# Nanobody design against Chlorobiales ferritin

Target, ferritin from Chlorobiales: MLSKTILDKLNHQVNFEAASAHLYLQMSAWLLTQSLDSTAAFFRAHAEEEKAHMMKLFDYINETGSLALIGEVATPAPEWKSHIELLEAAYNHELAITQSINDLVDTALREKDYSTFQFLQWYVAEQHEEEYLFSSMLHKARIINTMDGRALFRFDEEVRKSVLHHEHHQQKPMFLQVGPAPKHHDGHDGLHAHQHSSHWSGH

Starting nanobody (numbered sequentially, as is the target): DVQLVESGGGLVQPGGSLRLSCAASESISGIDYMAWYRQGPGEQRELVAVIYNDGYATYADSVKGRFTISRDNAKNMVYLLMSNLRPEDTAVYYCNRLAASPWGQGTQVTVSS

Backbone model:
């Protein structure tokens, strides 16, 4: 039997995970308007993962004999100024989830609710992975922007080198190597966990 | 297009208190949560506190017990009451909703020995 305090915070978390699913789905839609199809597919798939996070909390509450409550979810922001700002927003959203999970863990320990403490460890580990995933995407997006400036400079130097006075063949500028562009349950994802650290699913 | 204006920063001695304010240009009553962030010199912005529409609040471990976030939806205001300030709290403080741009100018808090 859950305490009123733990039950209220768990129900808050159910609805916060639902809000995450809505946010990431909205981000997916906006990314399509930007022709960032692979990033959009990532966010669409991640919206489904957030729904699974919600359902895991929902199931735990009900298994304790308490009532899971489905609440209101606010309309997410419909647009961002750039994909970098969208990724910043997503990362900041994950940091807010982490703070909420940590508050739940602290409360469970203070109340000696060790079953809830143990249940929440899955979320603690999941948030570590989520923070890494989104910070890595944000860092990569920032690096690519920096390379655009270098790519333009390098193209200009290649044009200058290829001007007329050399007897050697003209060469096309080489593309900058931008790395190929690339699920979570109770402890492992059998199919995709390791390969997905650098790959994206197309849904 | 919601604009957010932070104010209330300043120079304060260690152990002192400040109250930061964030004024929104439009209603925030439909926004699930608002947050305060801070950014020290050469650092990335870090999430400090979150306030939800139902009054629930969460805090970074480094400020828990010293900072209090609140919101007044009728006035379109978000506040951060900071007490027992430390030199490590020196930063530019920003108010934002977690999923939206733009960022305000921020308000500087300097805690000097």
């Amino acid at each position: 039997m859950l305490s009123k305090t733990i039950l209220d915070k768990l129900n808050h978390q159910v609805n916060f995970e639902a809000a995450s699913a809505h946010l990431y789905l909205q981000m997916s839609a906006w990314l399509l308007t930007q022709s960032l199809d692979s990033t959009a597919a990532f966010f669409r798939a991640h919206a489904e993962e957030e729904k699974a996070h919600m359902m895991k909390l929902f199931d735990y509450i009900n298994e304790t004999g308490s009532l899971a409550l489905i609440g209101e979810v606010a309309t997410p922001a419909p647009e961002w100024k750039s994909h970098i700002e969208l990724l910043e927003a997503a990362y900041n959203h994950e940091l807010a989830i982490t703070q909420s999970i940590n508050d739940l863990v602290d409360t469970a320990l203070r109340e000696k609710d060790y079953s809830t403490f143990q249940f929440l460890q899955w979320y603690v580990a999941e948030q570590h992975e989520e923070e890494y995933l989104f910070s890595s995407m944000l860092h990569k997006a920032r690096i690519i922007n920096t390379m655009d400036g270098r790519a333009l400079f390098r193209f200009d130097e290649e044009v200058r080198k290829s001007v007329l006075h050399h007897e050697h063949h003209q060469q096309k500028p080489m593309f900058l190597q931008v790395g190929p562009a690339p699920k979570h349950h109770d402890g492992h994802d059998g199919l995709h966990a390791h390969q997905h650290s650098s790959h994206w699913s197309g849904h | 297009d919601v604009q957010l204006v932070e104010s209330g920063g300043g120079l304060v001695q260690p152990g002192g208190s400040l109250r930061l304010s964030c004024a929104a240009s439009e209603s925030i009553s439909g926004i699930d949560y608002m947050a305060w962030y801070r950014q020290g010199p050469g650092e990335q912005r870090e999430l400090v506190a979150v306030i939800y529409n139902d009054g629930y609040a969460t805090y970074a471990d480094s400020v828990k017990g010293r900072f209090t976030i609140s919101r007044d939806n009728a006035k379109n205001m978000v506040y951060l009451l900071m007490s027992n300030l430390r030199p490590e709290d020196t930063a530019v403080y920003y108010c934002n909703r977690l999923a939206a741009s733009p960022w305000g100018q921020g308000t500087q808090v300097t805690v000097s020995s």

All structures and changes in binding described here came from computational prediction, not from experiment.

## G30N

The first candidate, G30N in CDR1, ranked lower than the starting design, which remained the template, the best design so far on which each new candidate was built. Glycine and asparagine both only grazed target A74, so the added amide gained nothing. Further away, the backbone of binder A99 lost its hydrogen bond to target W80. Glycine allows unusual backbone angles, and replacing it may have shifted the loop and the docking with it.

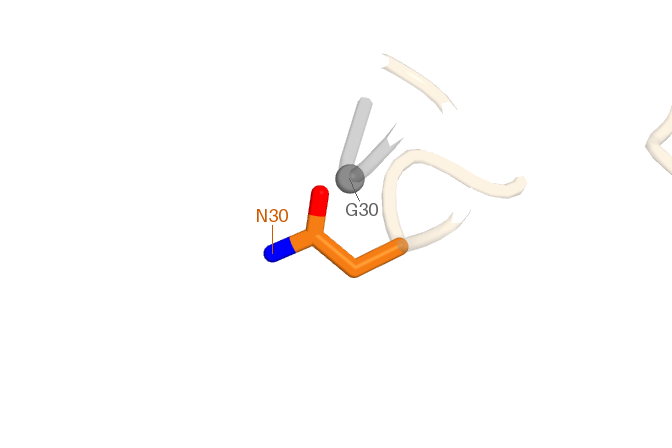
G30N, with the old side chain in gray and the new one in orange; target residues, blue in the close-ups, are too distant to appear here. Here and below, any dashes link polar atoms that lie close in one sampled model; the text follows the consensus of the predictions, so the two can differ.

## A99Y

The calculation strongly disfavored A99Y in CDR3. The alanine had rested against target L23 while its backbone hydrogen-bonded to target W80. With tyrosine, no reliable complex was predicted. A site that holds both a methyl group and the main chain close to the target may have no room for a ring.

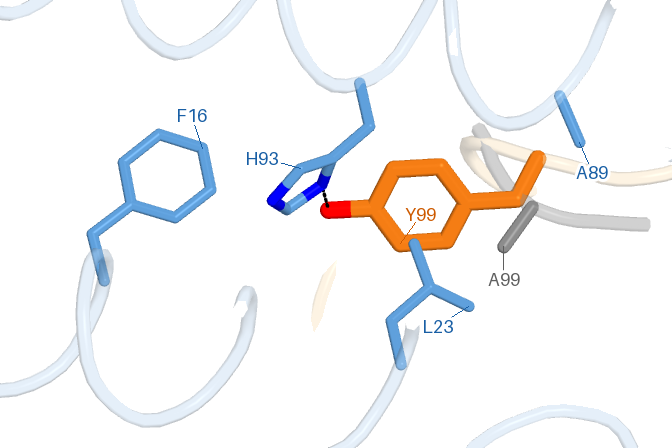
A99Y beside target F16, L23, A89 and H93.

## Y33Q

Predicted affinity decreased sharply with Y33Q in CDR1. The tyrosine had packed against target F16 and H93 and hydrogen-bonded to H93, whereas the glutamine candidate had no dependable binding mode. Glutamine can form hydrogen bonds, but it lacks the broad aromatic face that probably suited these target rings.

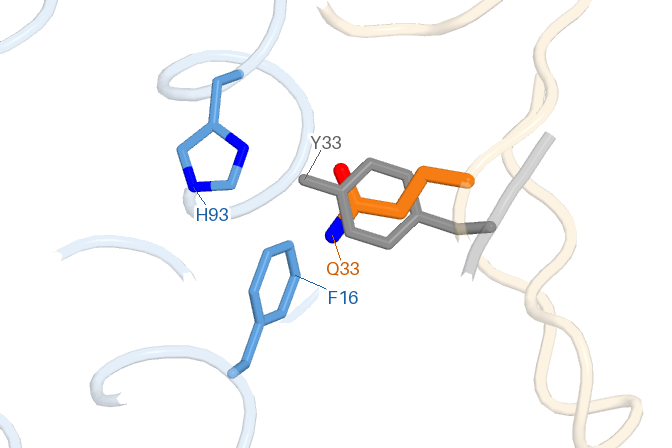
Y33Q with target F16 and H93.

## T58L

T58L in CDR2 gave a much poorer predicted binder. The threonine had hydrogen-bonded to target Q99 and lain against both Q99 and D103. The leucine candidate could not be docked with confidence, plausibly because it put a larger, purely nonpolar group on a polar stretch of helix.

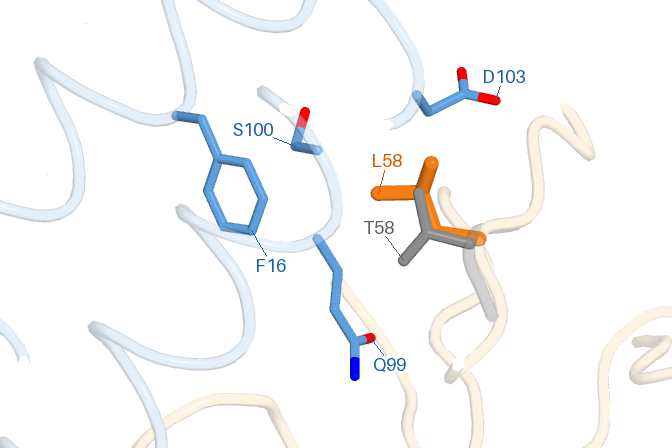
T58L among target F16, Q99, S100 and D103.

## D32T/Y56W

Combining D32T in CDR1 with Y56W in CDR2 was expected to hurt binding. T32 touched target A74 just as the aspartate had. Y56 had packed against target K9 and H12 and hydrogen-bonded to D103, but tryptophan kept only the H12 contact. Binder Y33 also let go of target H93, and binder A99 lost its backbone bond to target W80. The missing tyrosine hydroxyl was a plausible cause, although the two changes were not separated.

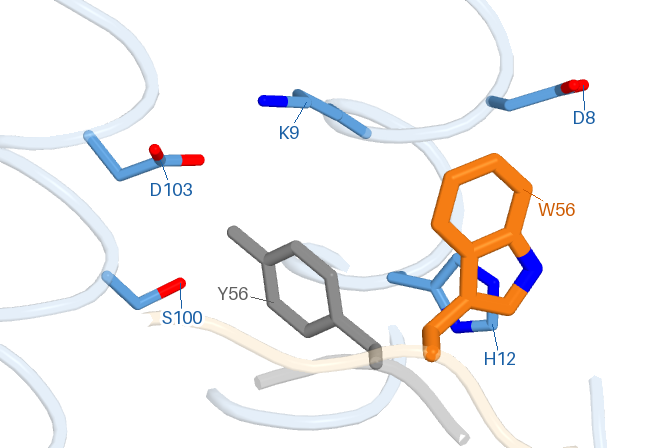
Y56W near target D8, K9, H12, S100 and D103.

## S101T/P102Y

The CDR3 candidate S101T/P102Y ranked higher and became the template. S101 had hydrogen-bonded to target E85; the threonine bonded instead to the backbone of target E79 and packed against E79 and W80. P102 had scarcely reached target K81, while the tyrosine lay against it and hydrogen-bonded to E79.

Elsewhere, binder Q44 gained a hydrogen bond to target R142, while binder Y33 lost target H93 and binder Y52 lost target F16. Fuller contact with the target's E79–K81 loop seemed to outweigh those losses, though neither change could be credited alone.

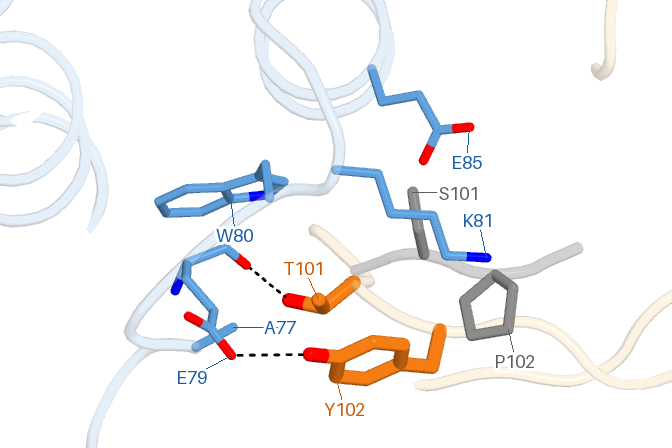
S101T/P102Y alongside target A77, E79, W80, K81 and E85.

## Y33M

Y33M ranked far below the new template. In that template, Y33 packed against target H12 and F16 and hydrogen-bonded to H12. Methionine yielded no trustworthy complex. As with glutamine, a flexible chain was apparently no substitute for the ring, even though this one was hydrophobic.

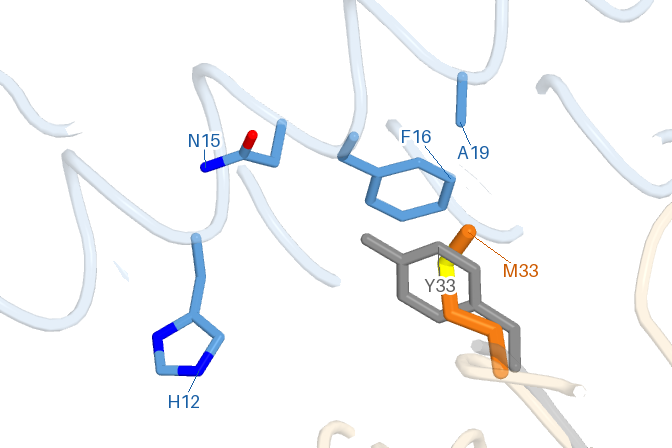
Y33M facing target H12, N15, F16 and A19.

## Y56Q

With Y56Q, predicted affinity decreased steeply. The tyrosine had been wedged against target K9, H12 and D103, with a hydrogen bond to D103. Glutamine merely brushed target D8, K9 and H12, and the return of packing between binder Y52 and target F16 did not compensate. Together with the tryptophan candidate, this suggested that the site needed both a ring and a well-placed hydroxyl.

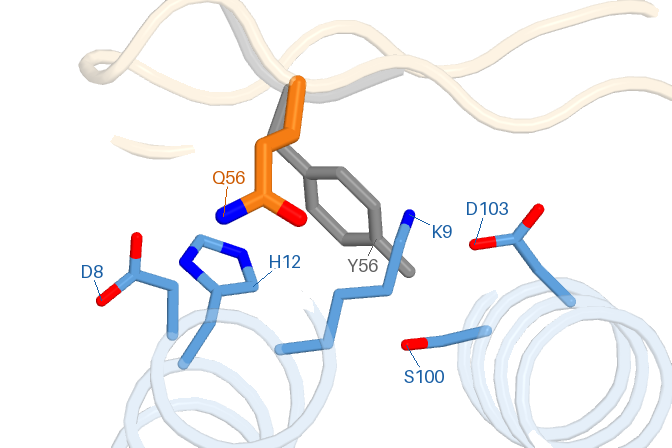
Y56Q with target D8, K9, H12, S100 and D103.

## V50I

V50I in CDR2 was heavily disfavored by the calculation. Valine had made only marginal contact with target A96 and Q99, and isoleucine packed properly against A96. The backbone of binder A60 also picked up a hydrogen bond to target Q99, while framework L47 lost contact with target L95. The extra carbon may have propped the surfaces apart, but these contacts did not explain so large a drop.

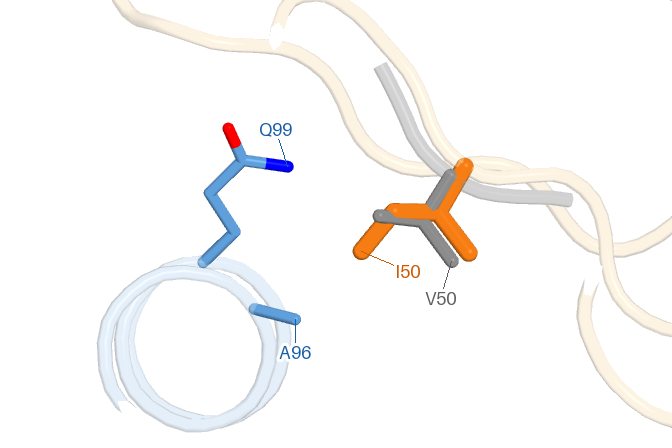
V50I opposite target A96 and Q99.

## D32L/Y59L

D32L in CDR1 together with Y59L in CDR2 produced a better predicted binder, and both changes were carried forward. D32 had hydrogen-bonded to the backbone of target A74. Leucine gave up that bond and spread across target E72, V73 and A74, a loop with nonpolar surface to offer. Position 59 hardly touched target Q99 before or after.

Binder Y33 gained contact with target A74 and binder K64 formed a salt bridge with target D106, while binder T58 lost its hydrogen bond to target Q99. The new packing pointed to L32 as the likelier contributor, but an indirect effect of L59 remained possible.

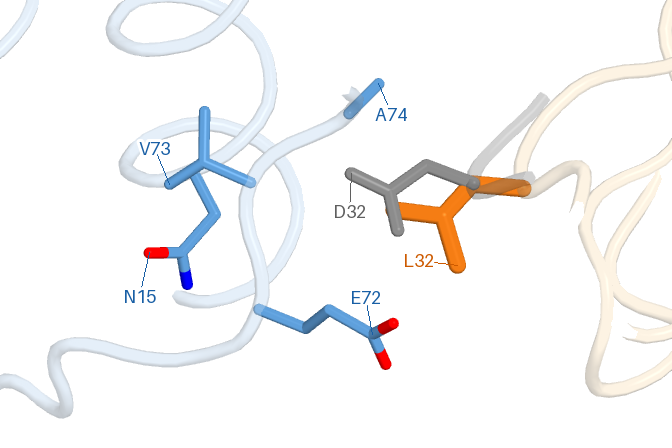
D32L beside target N15, E72, V73 and A74.

## Y33I/Y56G

Y33I/Y56G was expected to hurt binding badly. In the template, Y33 sat against target F16 and A74, and Y56 against target K9 and H12 with its hydrogen bond to D103. Without these rings, no convincing complex emerged. The damage could not be apportioned, but it agreed with the earlier single changes at both positions.

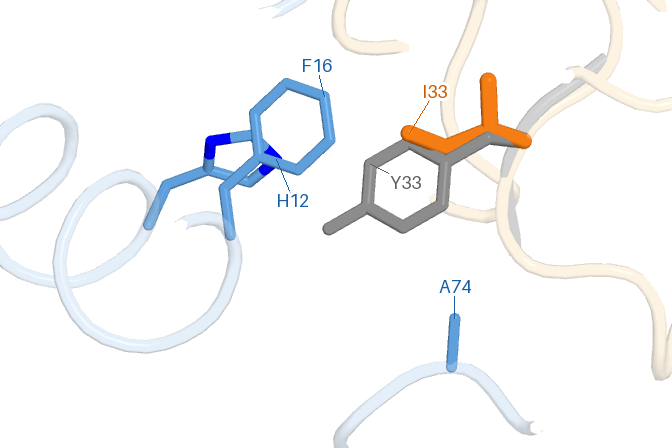
Y33I, laid onto the template's pose, with target H12, F16 and A74.

## Y52H

Predicted affinity increased with Y52H in CDR2, and this candidate became the template. Histidine packed against target H12, as tyrosine had. The new contacts appeared nearby: binder T58 hydrogen-bonded to target Q99 through both side chain and backbone, and the backbone of binder A60 bonded to Q99 as well. The smaller ring may have let this strand settle closer to the target helix.

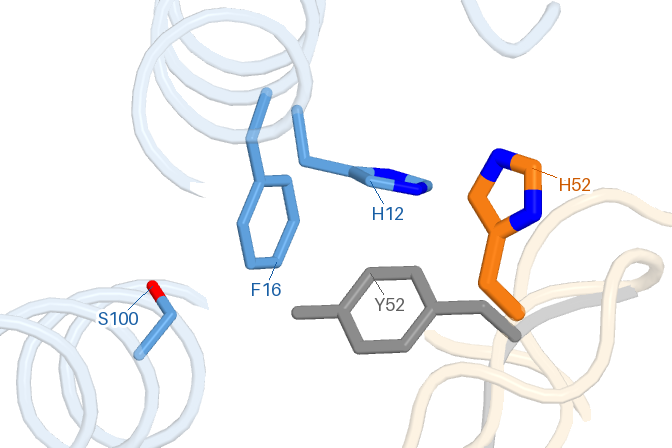
Y52H near target H12, F16 and S100.

## Y56N

The Y56N candidate ranked much lower. It gave up the tyrosine's packing on target K9 and H12 and its hydrogen bond to D103, and its placement on the target was unreliable. Asparagine, like glutamine, offered a polar group but presumably lacked the reach and flat surface to span these residues.

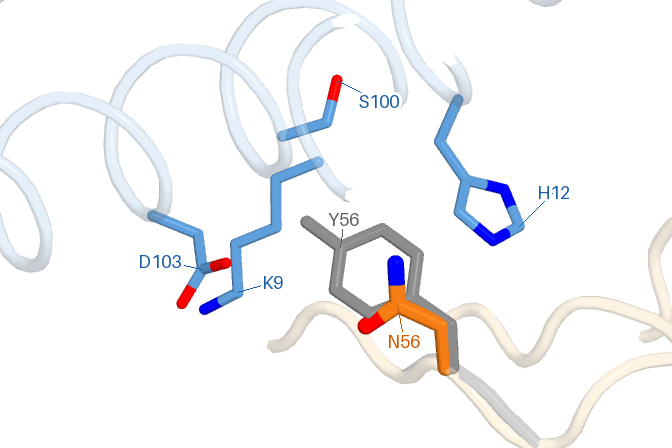
Y56N, laid onto the template's pose, with target K9, H12, S100 and D103.

## T58G/A99F

Pairing T58G in CDR2 with A99F in CDR3 made a far poorer predicted binder. T58 had hydrogen-bonded to target Q99 and packed against Q99, S100 and D103, while binder A99 touched target L23. No credible docking was found for the candidate. Glycine removed a well-connected side chain and phenylalanine, like tyrosine earlier, may have crowded position 99, so either could have been responsible.

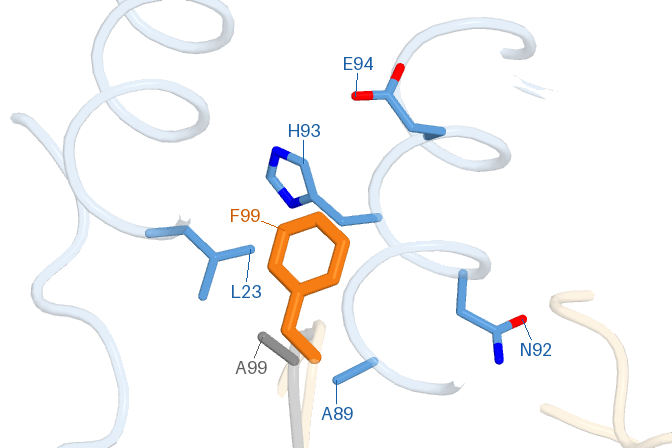
A99F, laid onto the template's pose, with target L23, A89, N92, H93 and E94.

## L59F/Y102F

L59F in CDR2 with Y102F in CDR3 left predicted affinity about level, and the template was kept. F59 stayed at the fringe of target Q99, and F102 packed against target K81 as the tyrosine had, suggesting that the hydroxyl was dispensable here. Binder V50 lost contact with target A96 and binder T58 lost its hydrogen bonds to target Q99, with no evident cost overall.

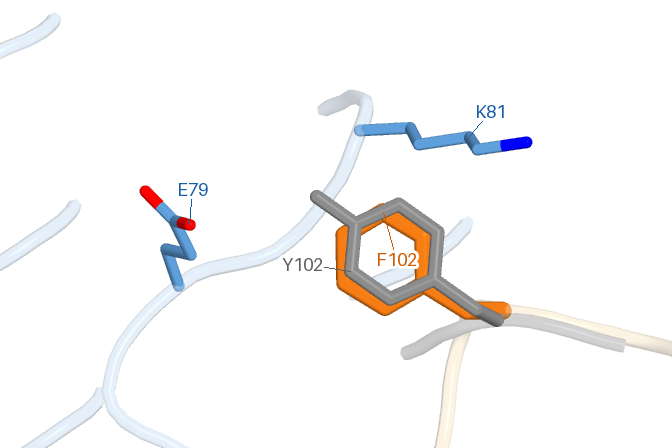
Y102F next to target E79 and K81.

## Final design

The best design carried D32L/Y52H/Y59L/S101T/P102Y. It ranked far higher than the start, and its interface was predicted with confidence.

Final sequence: DVQLVESGGGLVQPGGSLRLSCAASESISGILYMAWYRQGPGEQRELVAVIHNDGYATLADSVKGRFTISRDNAKNMVYLLMSNLRPEDTAVYYCNRLAATYWGQGTQVTVSS

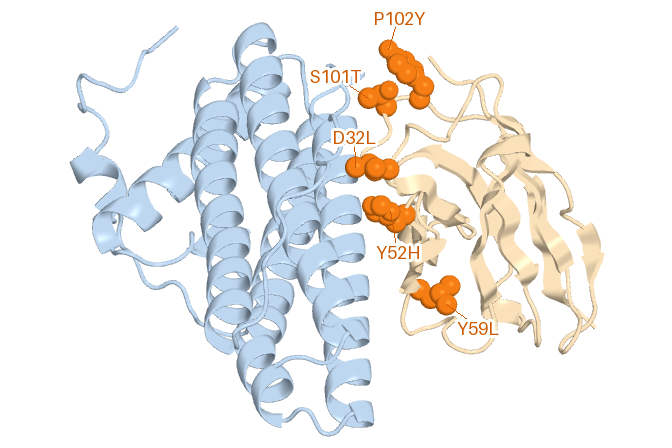
The final complex, with the target in pale blue, the binder in pale orange and the side chains that differ from the start as orange spheres.

## What the predictions favor on this target

The predictions favored two binder tyrosines: Y33 against target F16 and A74, and Y56 across target K9 and H12 with a hydrogen bond to D103. Every candidate that replaced either ranked lower. Between them, position 52 did better with the smaller histidine ring against target H12, which also hydrogen-bonded to binder D54.

Along the target helix from N92 to D106, the calculation preferred a small polar side chain at binder position 58, with T58 and the A60 backbone bonding to target Q99. Binder Y37, L47, V50 and L98 supplied packing around target N92, L95 and A96. At the edges, binder K64 paired with target D106 and binder Q44 with target R142.

On the target's loops, the favored designs had leucine at binder position 32 against E72–A74, threonine at 101 against W80, and an aromatic ring at 102 against K81, although each arrived as part of a paired change.

The predictions argued against aromatic bulk at binder position 99, where alanine met target L23, and against leucine at 58, isoleucine at 50 and asparagine at 30.